# A minibinder across the helical face of ENY2

The surface this binder covered was almost entirely helical, a stretch of nonpolar side chains bordered by charged ones. It belonged to the transcription and mRNA export factor ENY2 from Symbiodinium, and the binder was a 69-residue miniprotein.

Target sequence: MADASAARRVMEQNMLDMKLEETGEREQLKQYIISHLNECGWREELKKQCVEFIQNRGVEKVTLEDMINDIAPKGRASLPEKLKVEVFNRLRTFAEKQGMQH

Starting binder: MSRYEEILASSGSRREAARELERLRREGKLSLSEAIDLAVEIPAAFIFYDDPDGGRSFSSFYYERREEQ

Backbone model:
């Protein structure tokens, strides 16, 4: 039961991802998100946090992987809820247009 | 095509891309300012269609959030 439910969910996710790629909607969503985050100052705030991370640890002790691992949860935590709602609504509308059900 | 985009296109994962960028930085081929820009760009890409190694995508975000409602 749980394995069959998990397999169905993976299939549904793969189908949605395929349709997003085929139609170019994935790239449009990506550009929408990037533009919004640039406009609201999210990117600049994270750059400041990167500088702080480096200053606290020492530039010689920090790799890009270290910075990315530190910054990713901070970026996720600071996402505007309005952006999350808008992205979710665009995905829902897209799935409906593609004839997909829950 | 930028150096970042070339590395992403040839890498199997974003983690592998990050390691290649670090190699370039250690070799003096990538400035600290460029490294910071890239460190922010990678998390931005991760938020919704992020790390392929982690299995996250726009679809996983969609279905997870729909179930929360």
């Amino acid at each position: 039961m749980a394995d069959a439910s998990a397999a169905r969910r993976v299939m549904e996710q793969n189908m949605l991802d395929m349709k997003l790629e085929e139609t170019g909607e994935r790239e449009q969503l990506k550009q929408y998100i990037i533009s919004h985050l640039n406009e609201c100052g999210w990117r600049e705030e994270l750059k400041k946090q990167c500088v702080e991370f480096i200053q606290n640890r020492g530039v010689e002790k920090v790799t890009l992987e270290d910075m990315i691992n530190d910054i990713a949860p901070k970026g996720r935590a600071s996402l505007p809820e309005k952006l999350k709602v808008e992205v979710f609504n665009r995905l829902r509308t897209f799935a409906e247009k593609q004839g997909m059900q829950h | 095509m930028s150096r970042y985009e070339e590395i992403l296109a040839s890498s199997g994962s974003r983690r592998e891309a990050a390691r290649e960028l670090e190699r370039l930085r250690r070799e003096g081929k990538l400035s600290l300012s460029e490294a910071i820009d890239l460190a922010v760009e990678i998390p931005a890409a991760f938020i919704f269609y992020d790390d392929p190694d982690g299995g996250r995508s726009f679809s996983s975000f969609y279905y997870e959030r729909r179930e929360e409602q």

Every structure here was predicted, and every change in binding was computed from those structures rather than measured. Each mutant was made from the best design so far, the incumbent.

At the start, binder helices 2 and 3 lay against the middle of the target sequence, from W42 to A72. A loop crossed target R76 and L79, and helix 4 set its aromatic side chains against target L16, L29, I33, V87, F88 and L91.

## Helix 3 and the aromatic face of helix 4

The binder with E to Q at position 41 and Y to Q at position 63 was predicted to match the incumbent. Q41 gave up a salt bridge with target R43 but still rested against it. Q63 stayed on target Q13, reached R9 and hydrogen-bonded to E12, where the tyrosine had packed. These exchanges may have balanced, and the starting design stayed.

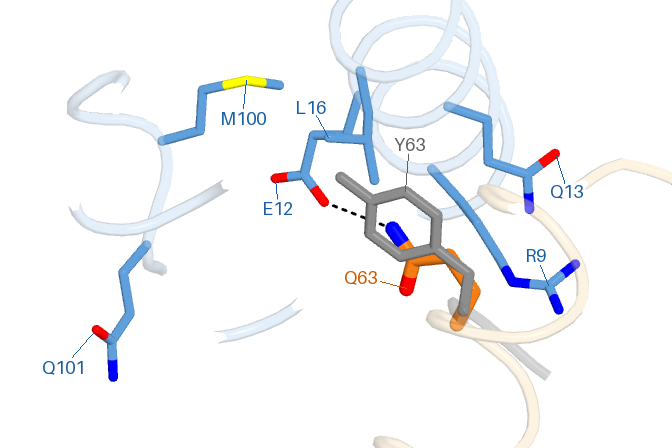
Y to Q at position 63, with the old side chain gray, the new one orange, and target residues including R9, E12 and Q13 blue. In every panel, a dashed line is a polar contact in that particular model; the text counts only contacts that most of the models share.

In the modelled complex, the mutant with A to Q at position 45 and Y to F at position 63 bound far more favorably, and it became the incumbent. Q45 grazed target K30 and I34, where alanine had no steady partner. F63 kept target E12 and Q13 and added L16. A ring without its hydroxyl may suit that leucine better, though either mutation could have supplied the gain.

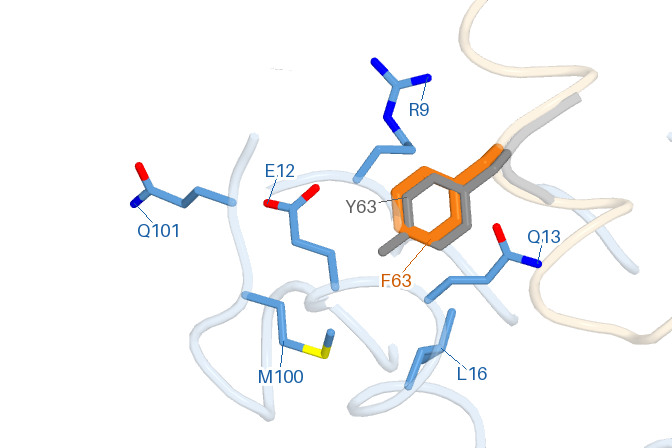
Y to F at position 63, beside target E12, Q13 and L16.

I to T at position 42 with F to L at position 58 was predicted to be detrimental to binding, and was dropped. T42 lay on target I68 as isoleucine had. F58 had spanned target R26, L29, I33, V87 and L91, whereas leucine reached only L29 and L91. An underfilled pocket seemed the likelier cause.

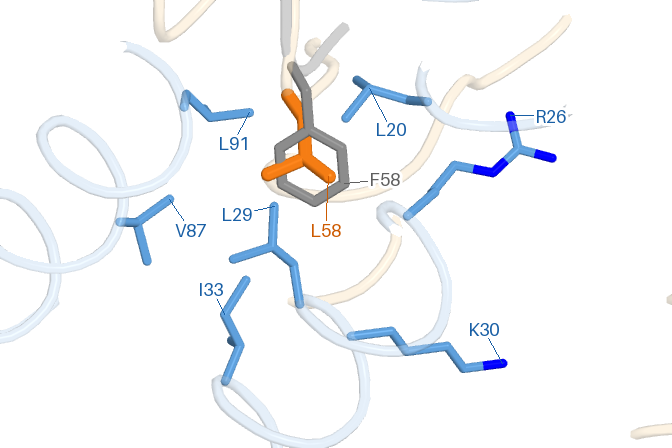
F to L at position 58, among target R26, L29, I33, V87 and L91.

The binder with P to N at position 43 and Y to S at position 49 was predicted to outbind the incumbent, and both mutations were carried forward. Proline had rested on target I68 and A72. Asparagine lay against I71 and A72 and hydrogen-bonded to the backbone of I68, something proline has no donor for. In the loop, S49 lost only a glancing contact with target R26. The new hydrogen bond was a plausible contributor, though it was not tested alone.

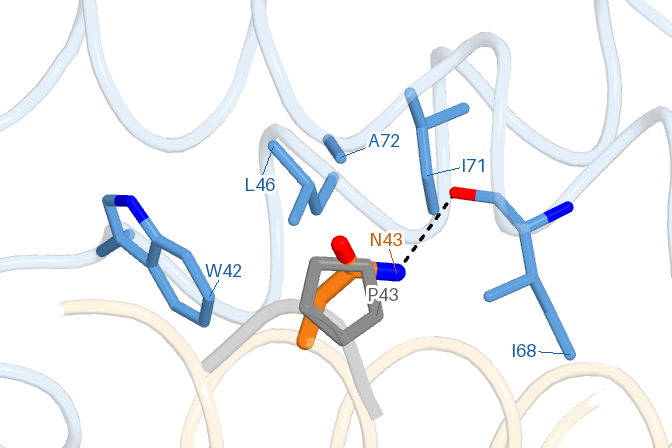
P to N at position 43, beside target I68, I71 and A72.

With R to H at position 19 and A to Y at position 44, the modelled complex was far less favorable, and the pair was discarded. H19 hydrogen-bonded to target E65, against which arginine had packed. Alanine had sat on target W42, and tyrosine extended to L37 and I34, bonding to the latter's backbone. Meanwhile binder R14 and A18 lost target N69 and I68, so accommodating the ring may have disturbed the seating of helix 2.

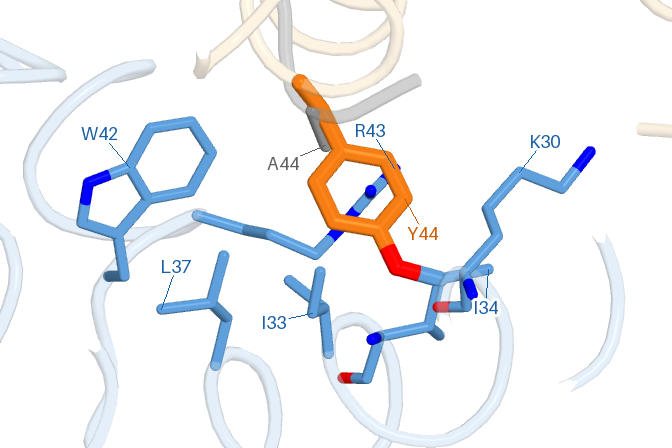
A to Y at position 44, near target I34, L37 and W42.

L to M at position 32 with I to K at position 36 was computed to be about neutral for binding, so the incumbent stood. M32 settled onto target I54, which leucine had only brushed. K36 kept target C50 and I54 and exchanged K47 for M67. The long aliphatic stem of lysine probably stood in for isoleucine.

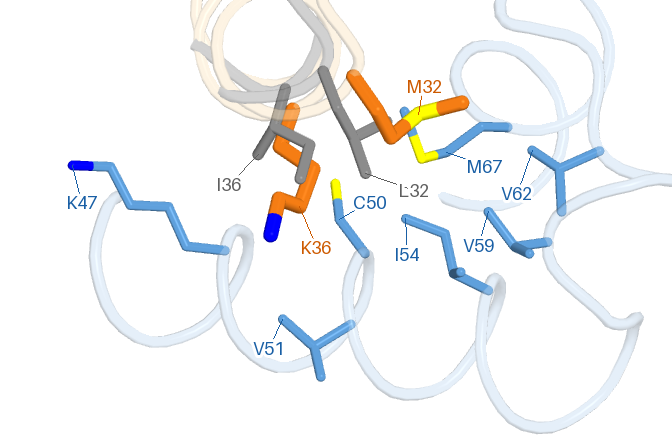
I to K at position 36 and L to M at position 32, with target K47, C50, I54 and M67.

The binder with V to L at position 40 and E to W at position 67 was predicted to underperform the incumbent. L40 retained target R43, L46 and K47 and added I71. W67 still lay on target R9 but could not keep the salt bridge. Either the lost charge pair or extra bulk under helix 3 could have been responsible, and neither mutation was kept.

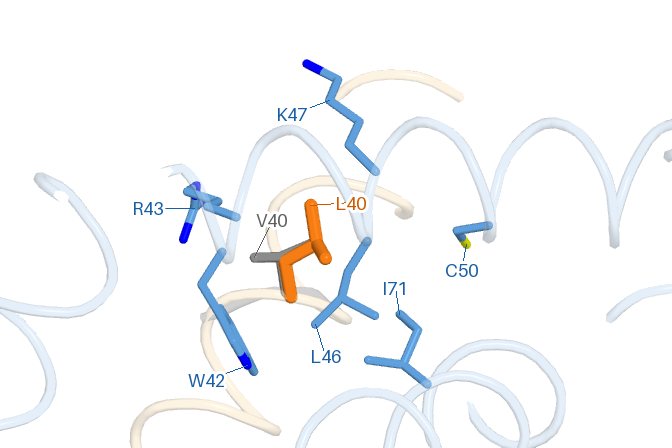
V to L at position 40, among target R43, L46, K47 and I71.

The mutant with S to L at position 59 and R to A at position 66 bound less favorably in the model and was set aside. Both positions kept their packing, but 59 lost its hydrogen bond to target D17 and 66 its salt bridge to target E12. Taking polar partners away from these carboxylates may have been the cost.

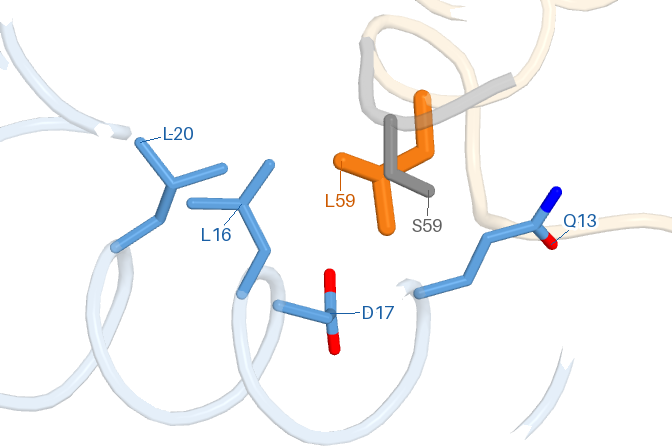
S to L at position 59, beside target Q13, L16 and D17.

## Around target I68 and N69

I to T at position 42, now alone, was predicted to be strongly beneficial and gave the new incumbent. Both side chains rested on target I68, so the local contact did not explain the gain. Binder I36 and A39 picked up target M67 while L21 and A35 lost L64, suggesting that the smaller residue let the helices settle differently. This also cast suspicion on leucine 58 in the earlier pair, although the background had since changed.

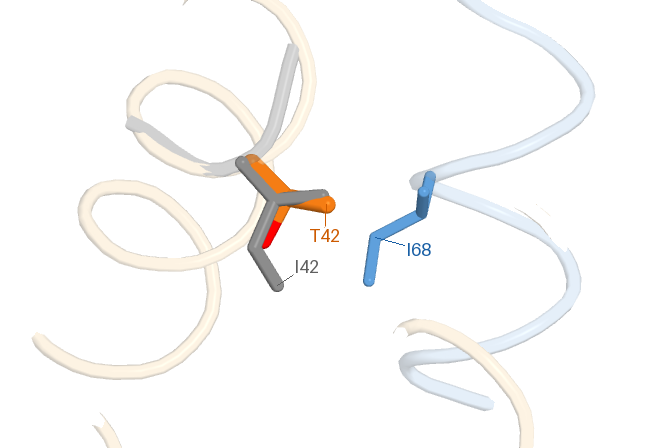
I to T at position 42, against target I68.

The binder with N to L at position 43 and E to A at position 64 was predicted to fall far short of the incumbent. Leucine touched target L46, I68, I71 and A72 but forfeited the hydrogen bond to the I68 backbone. Binder position 64 had no steady contact in either form. That pointed toward a preference for a polar side chain at 43, without excluding an indirect effect of the alanine.

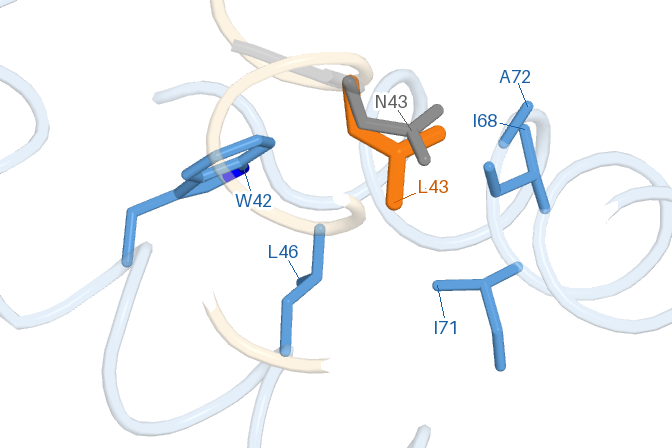
N to L at position 43, among target L46, I68, I71 and A72.

With R to N at position 15, modelled binding was less favorable. Asparagine hydrogen-bonded to target N69, which arginine had only skimmed. However, binder E22 lost its bond to the backbone of target E65, and binder L32 and I36 lost target I54 and M67. These scattered losses may have outweighed the local gain.

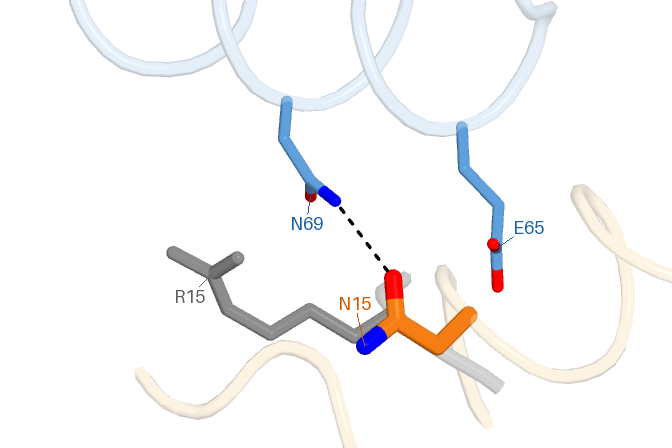
R to N at position 15, near target E65 and N69.

## The nonpolar patches at target L91 and L64

Y to V at position 62 was predicted to be strongly detrimental. Tyrosine had reached across target L16, F88, L91 and R92 and hydrogen-bonded to Q101. Valine held only F88 and L91. It was presumably too short to bridge these helices, and its branched shape is also less comfortable within a helix.

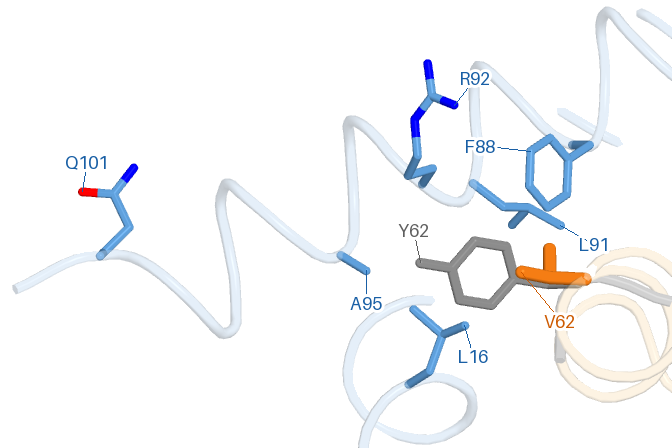
Y to V at position 62, with target L16, F88, L91, R92 and Q101.

The binder with L to E at position 21 and Q to S at position 69 was expected to underperform the incumbent by a wide margin. Leucine had lightly touched target L64 and I68, and glutamate now brought a charged side chain against L64. At the binder's end, serine lost the contact with target F88. Charge beside a nonpolar patch was a reasonable suspect, but the two effects could not be separated.

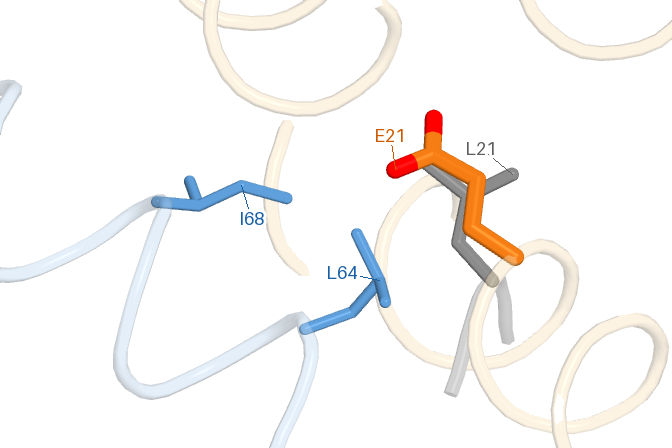
L to E at position 21, beside target L64 and I68.

In the modelled complex, the mutant with Q to A at position 45 and Y to F at position 62 bound far less favorably. A45 retained only a faint contact with target K30. F62 lacked the bond to target Q101 and sat elsewhere, leaving L16, F88 and R92 for I33, K84 and V87 while keeping L91. The hydroxyl may have helped hold helix 4 in register, though the reversion at 45 could also have mattered.

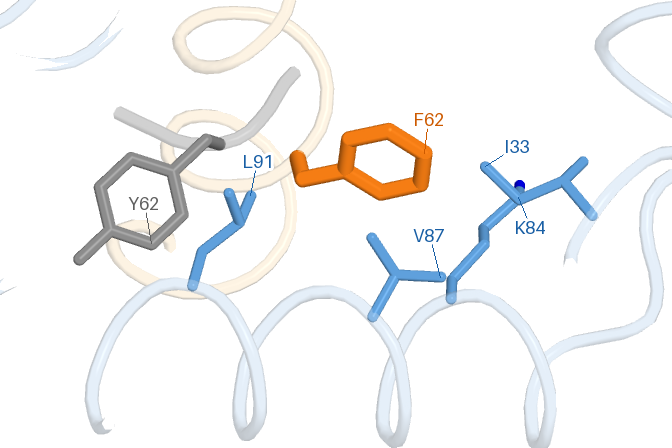
Y to F at position 62, with the old binder laid onto the new pose, near target I33, K84, V87 and L91.

R to Q at position 25 with F to G at position 58 was computed to be very damaging to binding. Q25 lay on target L64 just as arginine had. Glycine left the phenylalanine pocket nearly empty, with only a slight touch on target L91. The cavity, together with a more flexible helix, probably accounted for much of the loss.

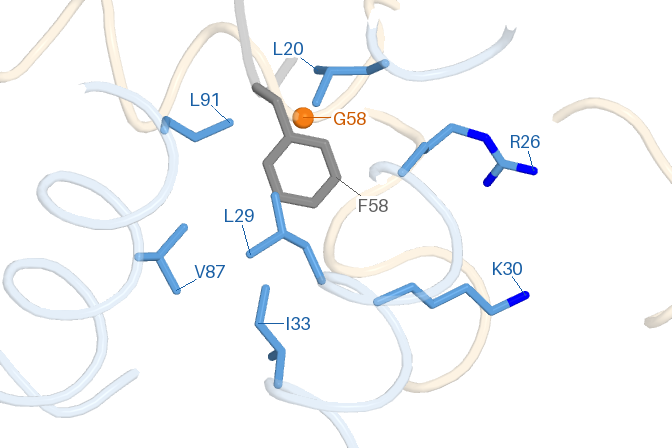
F to G at position 58, among target L29, I33, V87 and L91.

The binder with F to E at position 58 was predicted to lag far behind the incumbent. Glutamate formed a salt bridge with target R26 and touched L29, but gave up I33, V87 and L91. This single mutation isolated the position: a charge pair at the rim apparently could not replace a ring in the nonpolar interior, consistent with the leucine and glycine mutants.

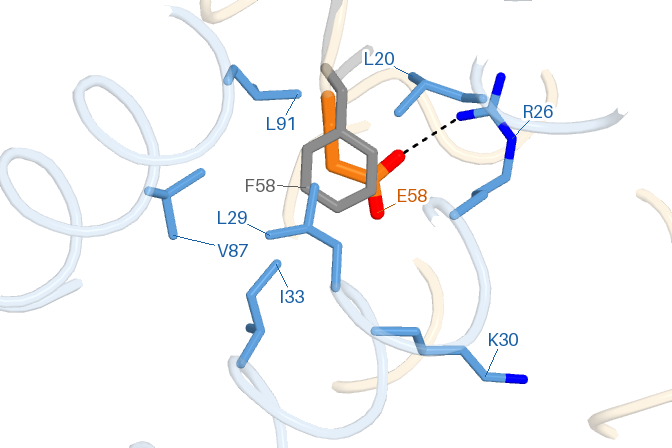
F to E at position 58, with target R26, L29, I33, V87 and L91.

## The polar margins

With D to I at position 37, the modelled mutant bound about as favorably as the incumbent, which stayed in place. The salt bridge to target K47 disappeared, and isoleucine found no steady partner. That charge pair seemed to contribute little, as is common where water competes for both charges.

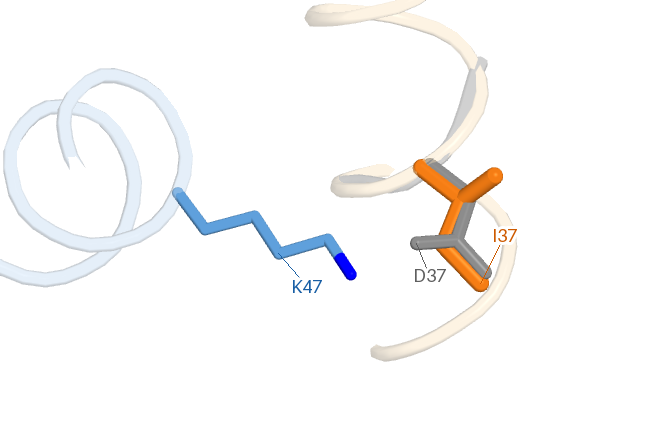
D to I at position 37, near target K47.

R to L at position 26 with S to L at position 60 was predicted to be strongly detrimental. Binder R26 had just grazed target T63, and its replacement made no steady contact. Position 60 brushed target Q13 in either form. Such slight contacts did not explain so large a loss, although binder E22, L32 and I36 also lost contacts.

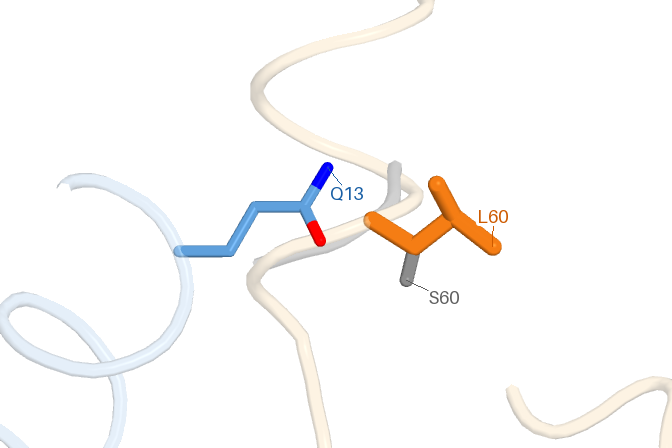
S to L at position 60, near target Q13.

The binder with D to Y at position 53 and F to W at position 63 was predicted to underperform the incumbent. In the loop, D53 had held target R76 through a salt bridge and a backbone hydrogen bond, and tyrosine kept neither. W63 stayed on target E12 and Q13 but exchanged L16 for H102. Either change could have cost binding.

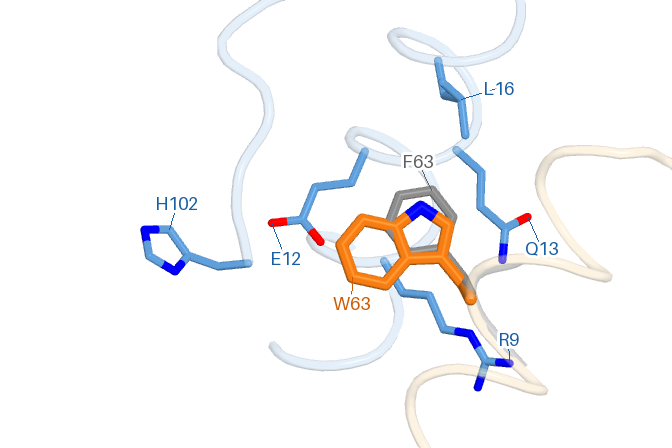
F to W at position 63, with target E12, Q13, L16 and H102.

## The interface as a whole

The best design was the incumbent established by I to T at position 42. It also carried P to N at position 43, A to Q at position 45, Y to S at position 49 and Y to F at position 63. It was predicted to bind far better than the start, with a confidently modelled interface.

Final binder: MSRYEEILASSGSRREAARELERLRREGKLSLSEAIDLAVETNAQFIFSDDPDGGRSFSSFYFERREEQ

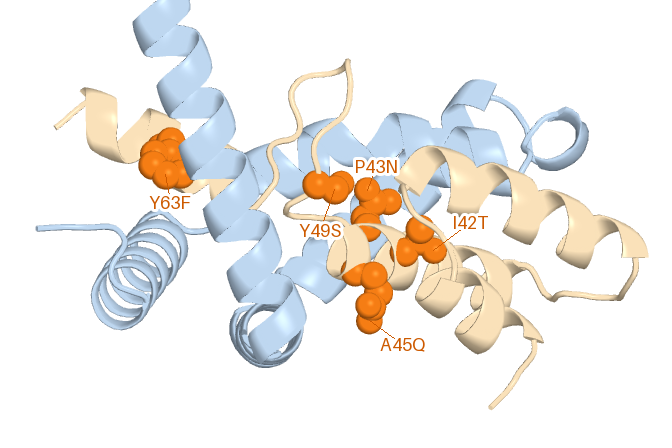
The whole final complex, with the target pale blue, the binder pale orange, and side chains that differ from the start as orange spheres.

The predictions favored aromatic anchors on binder helix 4: phenylalanine at 58 against target L29, I33, V87 and L91, and tyrosine at 62 spanning target L16, F88 and L91 and bonding to Q101. Single mutations supported both. Phenylalanine at 63 and glutamine at 45 were favored as a pair.

On helix 3, they favored compact polar residues beside target I68, with threonine at 42 and, on evidence from paired mutations, asparagine at 43 bonding to the backbone. Paired mutants also argued for keeping alanine at 44, valine at 40, and polar partners for target R9, D17 and R76. Binder positions 32, 36, 37 and 41 tolerated the substitutions tried.

The clearest things to avoid were shrinking the anchors or putting a charge in the pocket around position 58, followed less certainly by bulk at 44 and charge at 21. An added contact was no guarantee of better predicted binding, since several mutants gained one locally while losing others across the interface.